The nanobody in this run covered a patch made of a basic helix, the hydrophobic side chains beside it and a loop near the target's C-terminus. The target was a RelE/ParE family toxin from an Actinomycetes type II toxin-antitoxin system, possibly one domain of a larger protein.

Target sequence: MAWDVQMTKEVRKWLRQLSPGDLRRAERRLDQLATNGPELSMPHARQLDKNLYELRFTASNVEQRVTYTFEPERRVITLTQFRKQRQRETRHVQRAREVARDWHRQRAHFEQRGGKDPLDDTTRWRPKP

Starting nanobody: EVQLVESGGGLVQPGGSLRLSCTTSTSLFSKYDMGWYRQAPGKQRELVASIDTDGDTDYADSMKGRFTISRDNARNTVFLEMNNLTTEDTAVYYCNAFWIIPEEGILLYWGQGTQVTVSS

Residues are numbered sequentially along each chain, without an antibody numbering scheme. All structures and binding effects here were computed, and none was tested experimentally. Each mutant was compared with its parent, the best design up to that point.

## Thr53 to Ile

In CDR2, the binder's Thr53 only grazed the target's Arg12. With Ile there, the mutant looked neither better nor worse in predicted binding, and the parent was kept. Ile53 also just brushed Arg12, while the binder's Ile100 picked up packing against that arginine. So marginal a contact probably offered little to gain or lose.

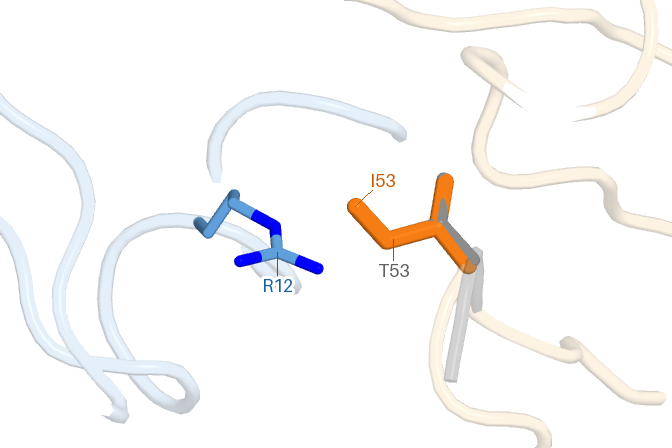
Thr53 to Ile beside the target's Arg12, with the old side chain in gray, the new one in orange and target residues in blue. Dashes in these pictures mark polar contacts in a single prediction; the text follows the consensus of the predictions, so the two can differ.

## Asp54 to Glu, Phe98 to Trp

The binder's Asp54, in CDR2, formed a salt bridge with the target's Lys9 and lay near its like-charged Asp121. Phe98, in CDR3, packed against the target's Leu15 and Arg16. Predicted binding was severely impaired when both were enlarged, and the mutant could not be placed reliably on the target. The indole may have been too bulky, or the longer acid poorly positioned, but the two effects could not be separated.

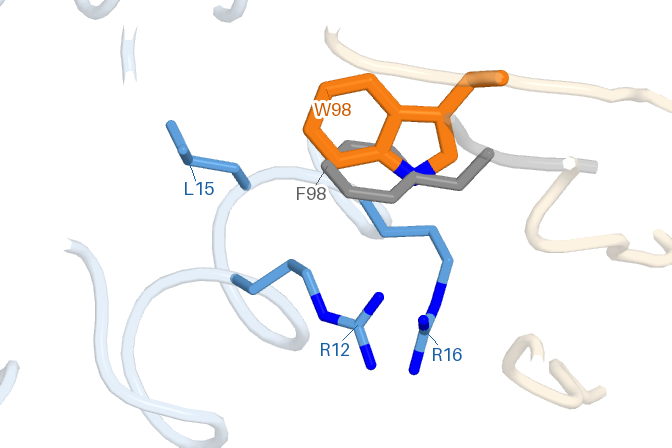
Phe98 to Trp, with the target's Arg12, Leu15 and Arg16.

## Ile100 to Tyr

Ile100 of CDR3 lay against the target's Met7, Thr123 and Trp125. The verdict on Tyr was a large predicted loss, with no dependable model of the complex. I would infer that this site, where the target's N-terminal strand meets its C-terminal loop, suited a compact aliphatic group better than a long ring with a polar tip.

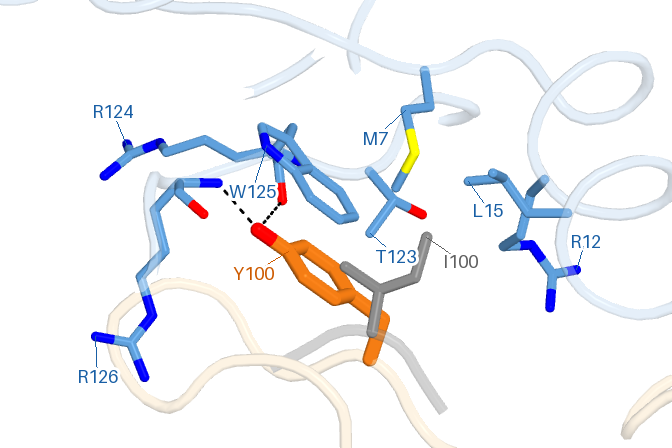
Ile100 to Tyr, with target residues including Met7, Thr123 and Trp125.

## Asp33 to Gln, Phe98 to Val

Asp33, in CDR1, paired with the target's Arg12 and Arg16, and Phe98 covered its Leu15 and Arg16. The double mutant looked like a far worse binder in the prediction, and no clear binding mode emerged. Gln removed a charge between two arginines and Val removed most of a packing surface, so either could have been responsible.

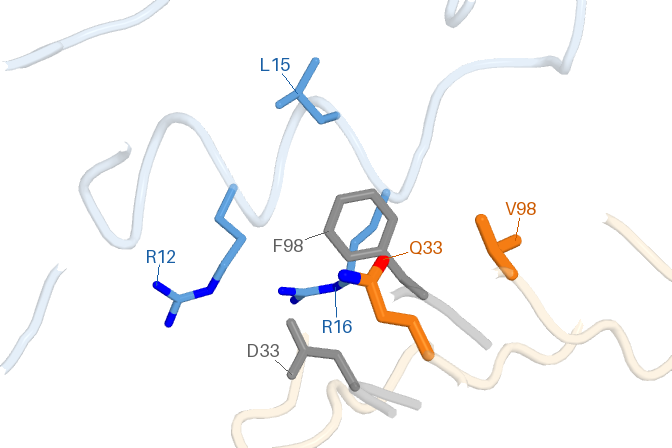
Asp33 to Gln and Phe98 to Val, with the target's Arg12, Leu15 and Arg16.

## Phe98 to Pro

Here only Phe98, the binder's ring against the target's Leu15 and Arg16, was replaced. Modeled binding was badly impaired, again without a trustworthy complex. Proline lacks both the aromatic surface and a backbone NH, so it may have disturbed the base of CDR3 as well as the packing.

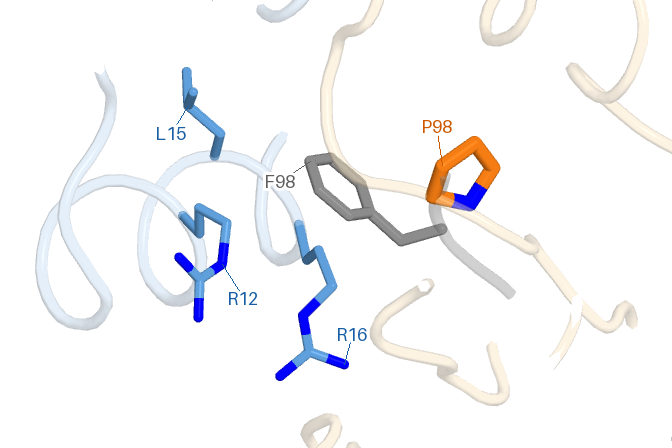
Phe98 to Pro, with the target's Arg12, Leu15 and Arg16.

## Asn96 to Phe

Asn96, at the start of CDR3, hydrogen-bonded to the backbone of the target's Arg16. The verdict on Phe was a predicted gain, and this mutant became the parent.

Phe96 itself made no persistent target contact in this model. The binder's framework Tyr37 left the target's Gln17 and took over the bond to the Arg16 backbone. The binder's Thr53 gained a hydrogen bond to Arg12 and its Pro102 packed on Arg124, while its Leu108 lost packing on Leu23. The benefit was probably indirect, with the ring reseating the surrounding binder surface.

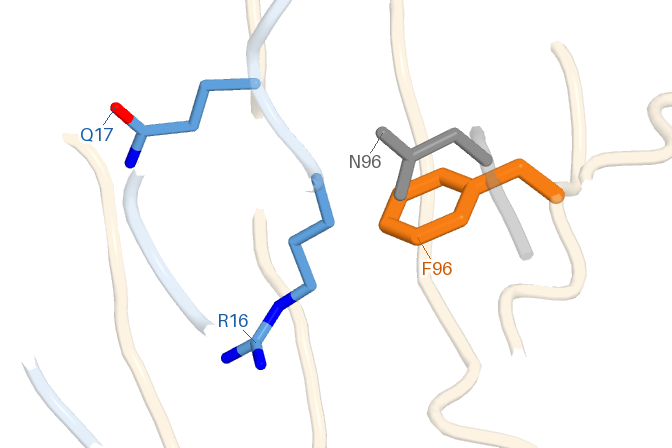
Asn96 to Phe, with the target's Arg16 and Gln17.

## Asp58 to Tyr

Asp58 of CDR2 packed on the target's Lys13 and formed a salt bridge with it. With Tyr, the nanobody looked like a much poorer binder in the model. The ring lay against Lys13 and Arg16, but the salt bridge was gone, as was the bond from the binder's Thr53 to Arg12. On this basic helix, extra packing apparently could not replace a negative charge.

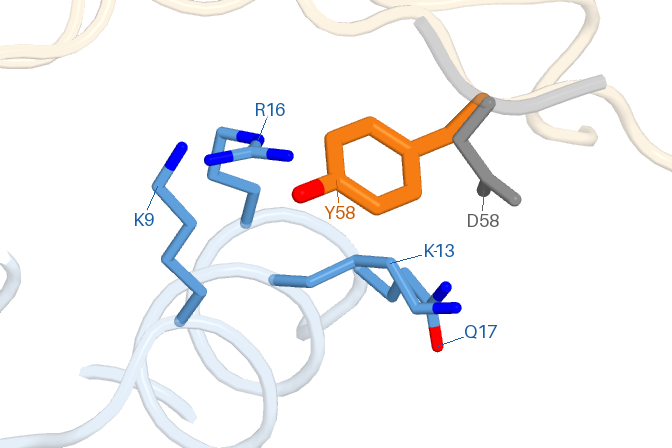
Asp58 to Tyr, with the target's Lys9, Lys13, Arg16 and Gln17.

## Ser50 to Pro, Phe96 to Ile

The binder's Ser50, in CDR2, hydrogen-bonded to the target's Arg16, while Phe96 had no lasting target contact. Predicted binding was heavily impaired by the pair, and no convincing complex formed. Proline could have distorted the strand leading into CDR2, or Ile could have undone the ring's indirect benefit.

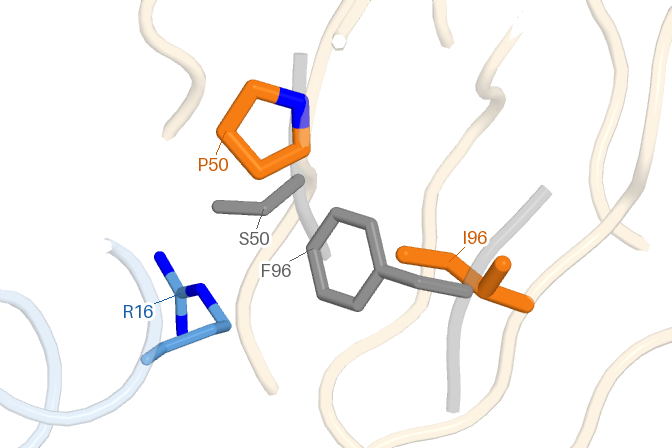
Ser50 to Pro and Phe96 to Ile, with the target's Arg16.

## Leu28 to Asp, Ile101 to Val, Glu104 to Arg

Leu28 in CDR1 and Ile101 in CDR3 had no regular contact with the target, and Glu104 in CDR3 only skimmed its Lys128. The verdict was a predicted gain, and all three substitutions were carried forward. Asp28 and Val101 still made no stable contact, and Arg104 skimmed Lys128 as before. The contacts did not explain the improvement, and no single substitution could be credited.

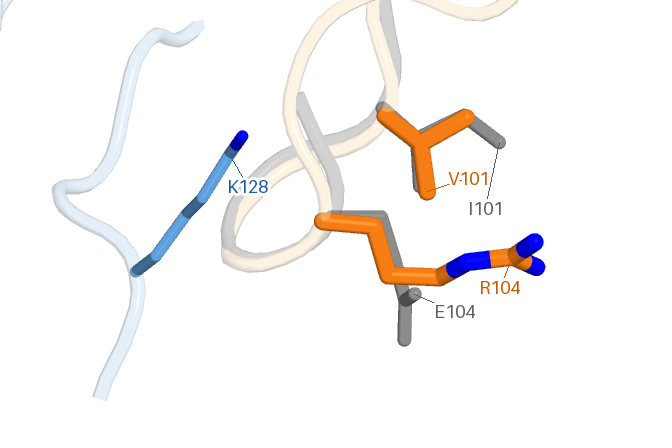
Glu104 to Arg and Ile101 to Val, with the target's Lys128.

## Ser50 to Gly, Arg104 to Gly

This mutant removed two binder side chains: Ser50, bonded to the target's Arg16, and Arg104, at the edge of its Lys128. It looked like a better binder in the prediction and became the new parent.

Gly50 hardly touched Arg16, but the binder's Asp58 switched its salt bridge from Lys13 to that arginine. Gly104 lightly brushed the target's Arg126, Pro127 and Lys128. The binder's Gly105 gained a main-chain hydrogen bond with Arg126, while its Pro102 lost packing on Arg124 and Arg126. One glycine may have made room for the new salt bridge and the other eased the CDR3 turn, though their contributions were not isolated.

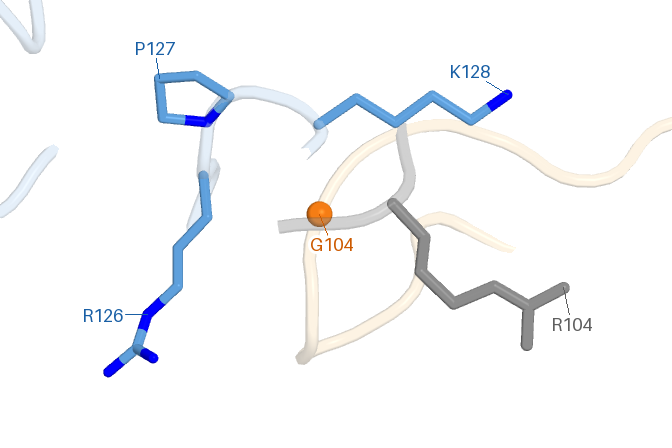
Arg104 to Gly, with the target's Arg126, Pro127 and Lys128.

## Pro102 to Ile

Pro102 of CDR3 now made only glancing contact with the target's Arg126. Predicted binding was impaired by Ile, so the proline stayed. Ile102 touched Arg126 just as lightly, but the binder lost its Gly105 backbone bond to Arg126 and a hydrogen bond that its Asp58 made to Gln17 in the parent. Proline probably mattered by holding the loop's shape.

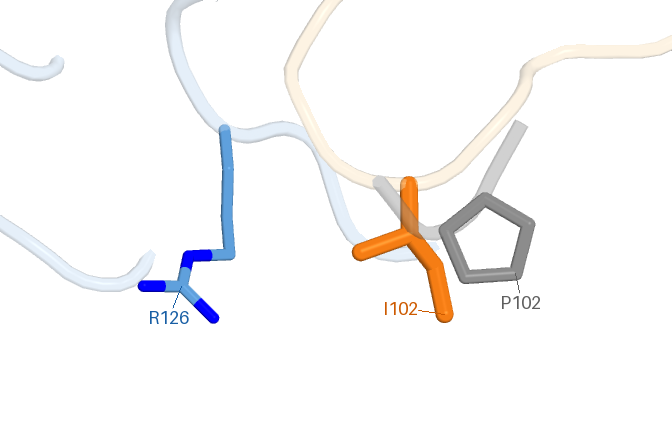
Pro102 to Ile, with the target's Arg126.

## Asp33 to Glu

The binder's Asp33 still bridged the target's Arg12 and Arg16 and packed on the latter. The verdict on lengthening it was a predicted loss.

Glu33 kept both salt bridges but packed on Arg12 instead. The binder's Asp52 moved from Lys9 to Arg12, its Asp56 gained Lys13, and its Tyr37 packed on Gln17. The hydrogen bonds from the binder's Thr53 to Arg12 and Asp58 to Gln17 disappeared. One extra methylene seemed enough to push the polar network into a less favorable arrangement.

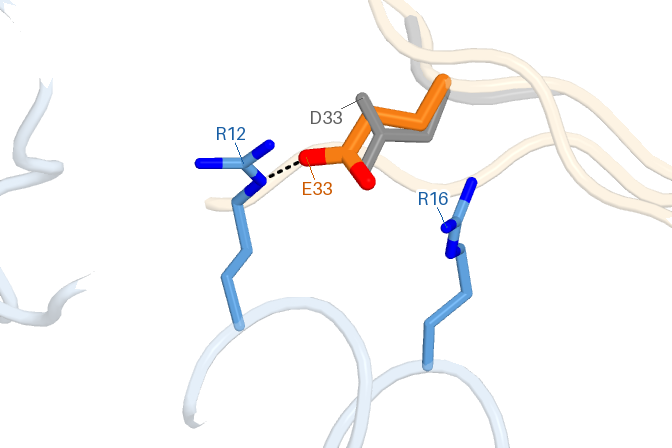
Asp33 to Glu, with the target's Arg12 and Arg16.

## Phe96 to Trp, Phe98 to Leu, Leu108 to Val

In this parent's CDR3, Phe96 packed on the target's Arg16, Phe98 on Leu15 and Arg16, and Leu108 scarcely reached Leu23. The triple mutant looked like a worse binder in the model.

Trp96 and Leu98 both met Arg16, Val108 remained marginal, and the binder's Ile100 gained packing on Arg12. Leu98, however, no longer packed on Leu15. That was a plausible cause, given that every mutant lacking Phe98 fared worse, but the other substitutions could have contributed.

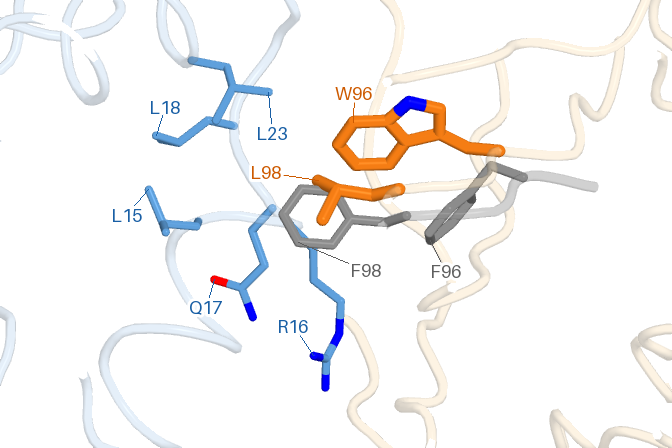
Phe98 to Leu and Phe96 to Trp, with target residues including Leu15, Arg16 and Leu23.

## Asp52 to Glu

Asp52 of CDR2 formed a salt bridge with the target's Lys9. Computed binding was impaired by Glu. The longer side chain paired with Lys9, Arg12 and Arg16 and packed on Lys13, which also gained a salt bridge from the binder's Asp56. Yet the binder's Thr53 and Asp58 lost their hydrogen bonds to Arg12 and Gln17, as they had with Glu33. The added ion pairs apparently did not make up for the altered fit.

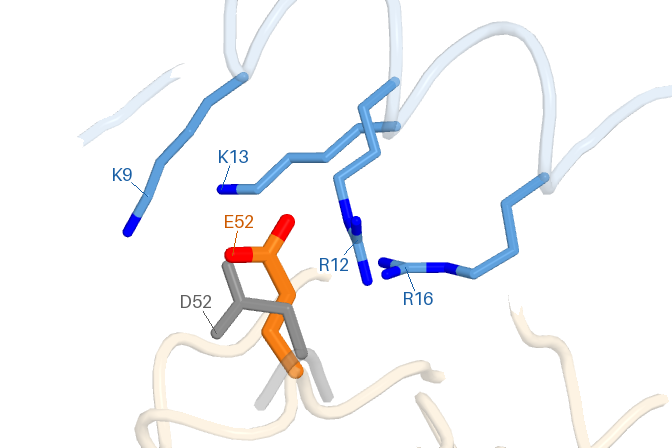
Asp52 to Glu, with the target's Lys9, Arg12, Lys13 and Arg16.

## Ile106 to Gln

Ile106 of CDR3 packed against the target's Leu23, Glu27 and Trp125. The verdict on Gln was a large predicted loss.

Gln106 held no consistent contact, and the nanobody shifted on the target. Its framework Arg45 now met the Leu18 backbone and Pro20, and its Leu107 lay on Glu27. Meanwhile the binder's Asp33 lost packing on Arg16, and its Thr53 and Asp58 lost their hydrogen bonds. Ile106 was probably a hydrophobic anchor that a polar amide could not replace.

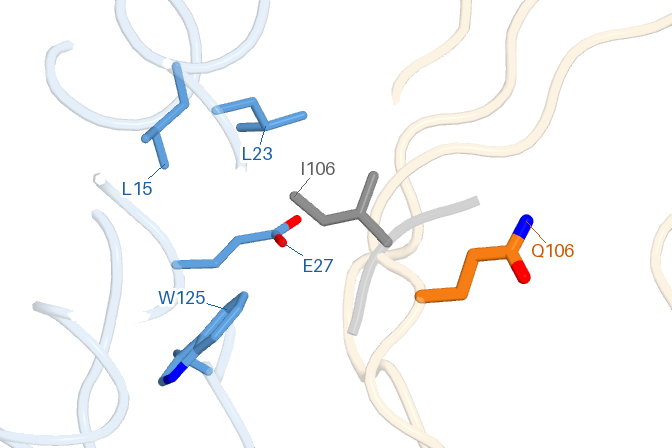
Ile106 to Gln, with the target's Leu15, Leu23, Glu27 and Trp125.

## What the predictions favored

The best design was the mutant that introduced the two glycines. It carried Leu28 to Asp, Ser50 to Gly, Asn96 to Phe, Ile101 to Val and Glu104 to Gly. Its interface was modeled with confidence, and its predicted binding was far better than that of the starting nanobody.

Final nanobody: EVQLVESGGGLVQPGGSLRLSCTTSTSDFSKYDMGWYRQAPGKQRELVAGIDTDGDTDYADSMKGRFTISRDNARNTVFLEMNNLTTEDTAVYYCFAFWIVPEGGILLYWGQGTQVTVSS

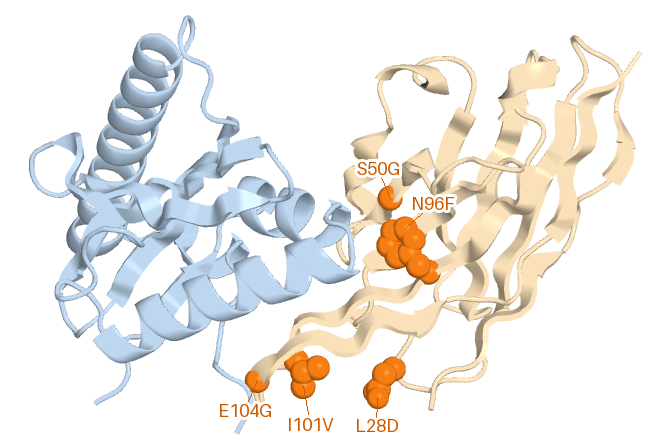
The final complex, with the target in pale blue, the binder in pale orange and side chains that differ from the start as orange spheres.

Against the target's basic helix, the predictions favored short acids on the binder: Asp33 for Arg12 and Arg16, Asp52, Asp54 and Asp56 around Lys9, and Asp58 for Arg16 and Gln17. Hydrogen bonds from the binder's Tyr37 and Thr53 completed this network.

For packing, they favored binder phenylalanines at 96 and 98 over the target's Arg16, with Phe98 also reaching Leu15. They favored compact hydrophobic residues at 100 and 106, where two isoleucines shared the target's Trp125 and extended to Met7 and Leu23 respectively. Pro102 and the jointly introduced glycines at 50 and 104 seemed to help through shape.

The predictions argued against lengthening the binder's Asp33 or Asp52, trading Asp58's charge for a ring, replacing Phe98 or Pro102, and putting a bulky aromatic at 100 or a polar side chain at 106.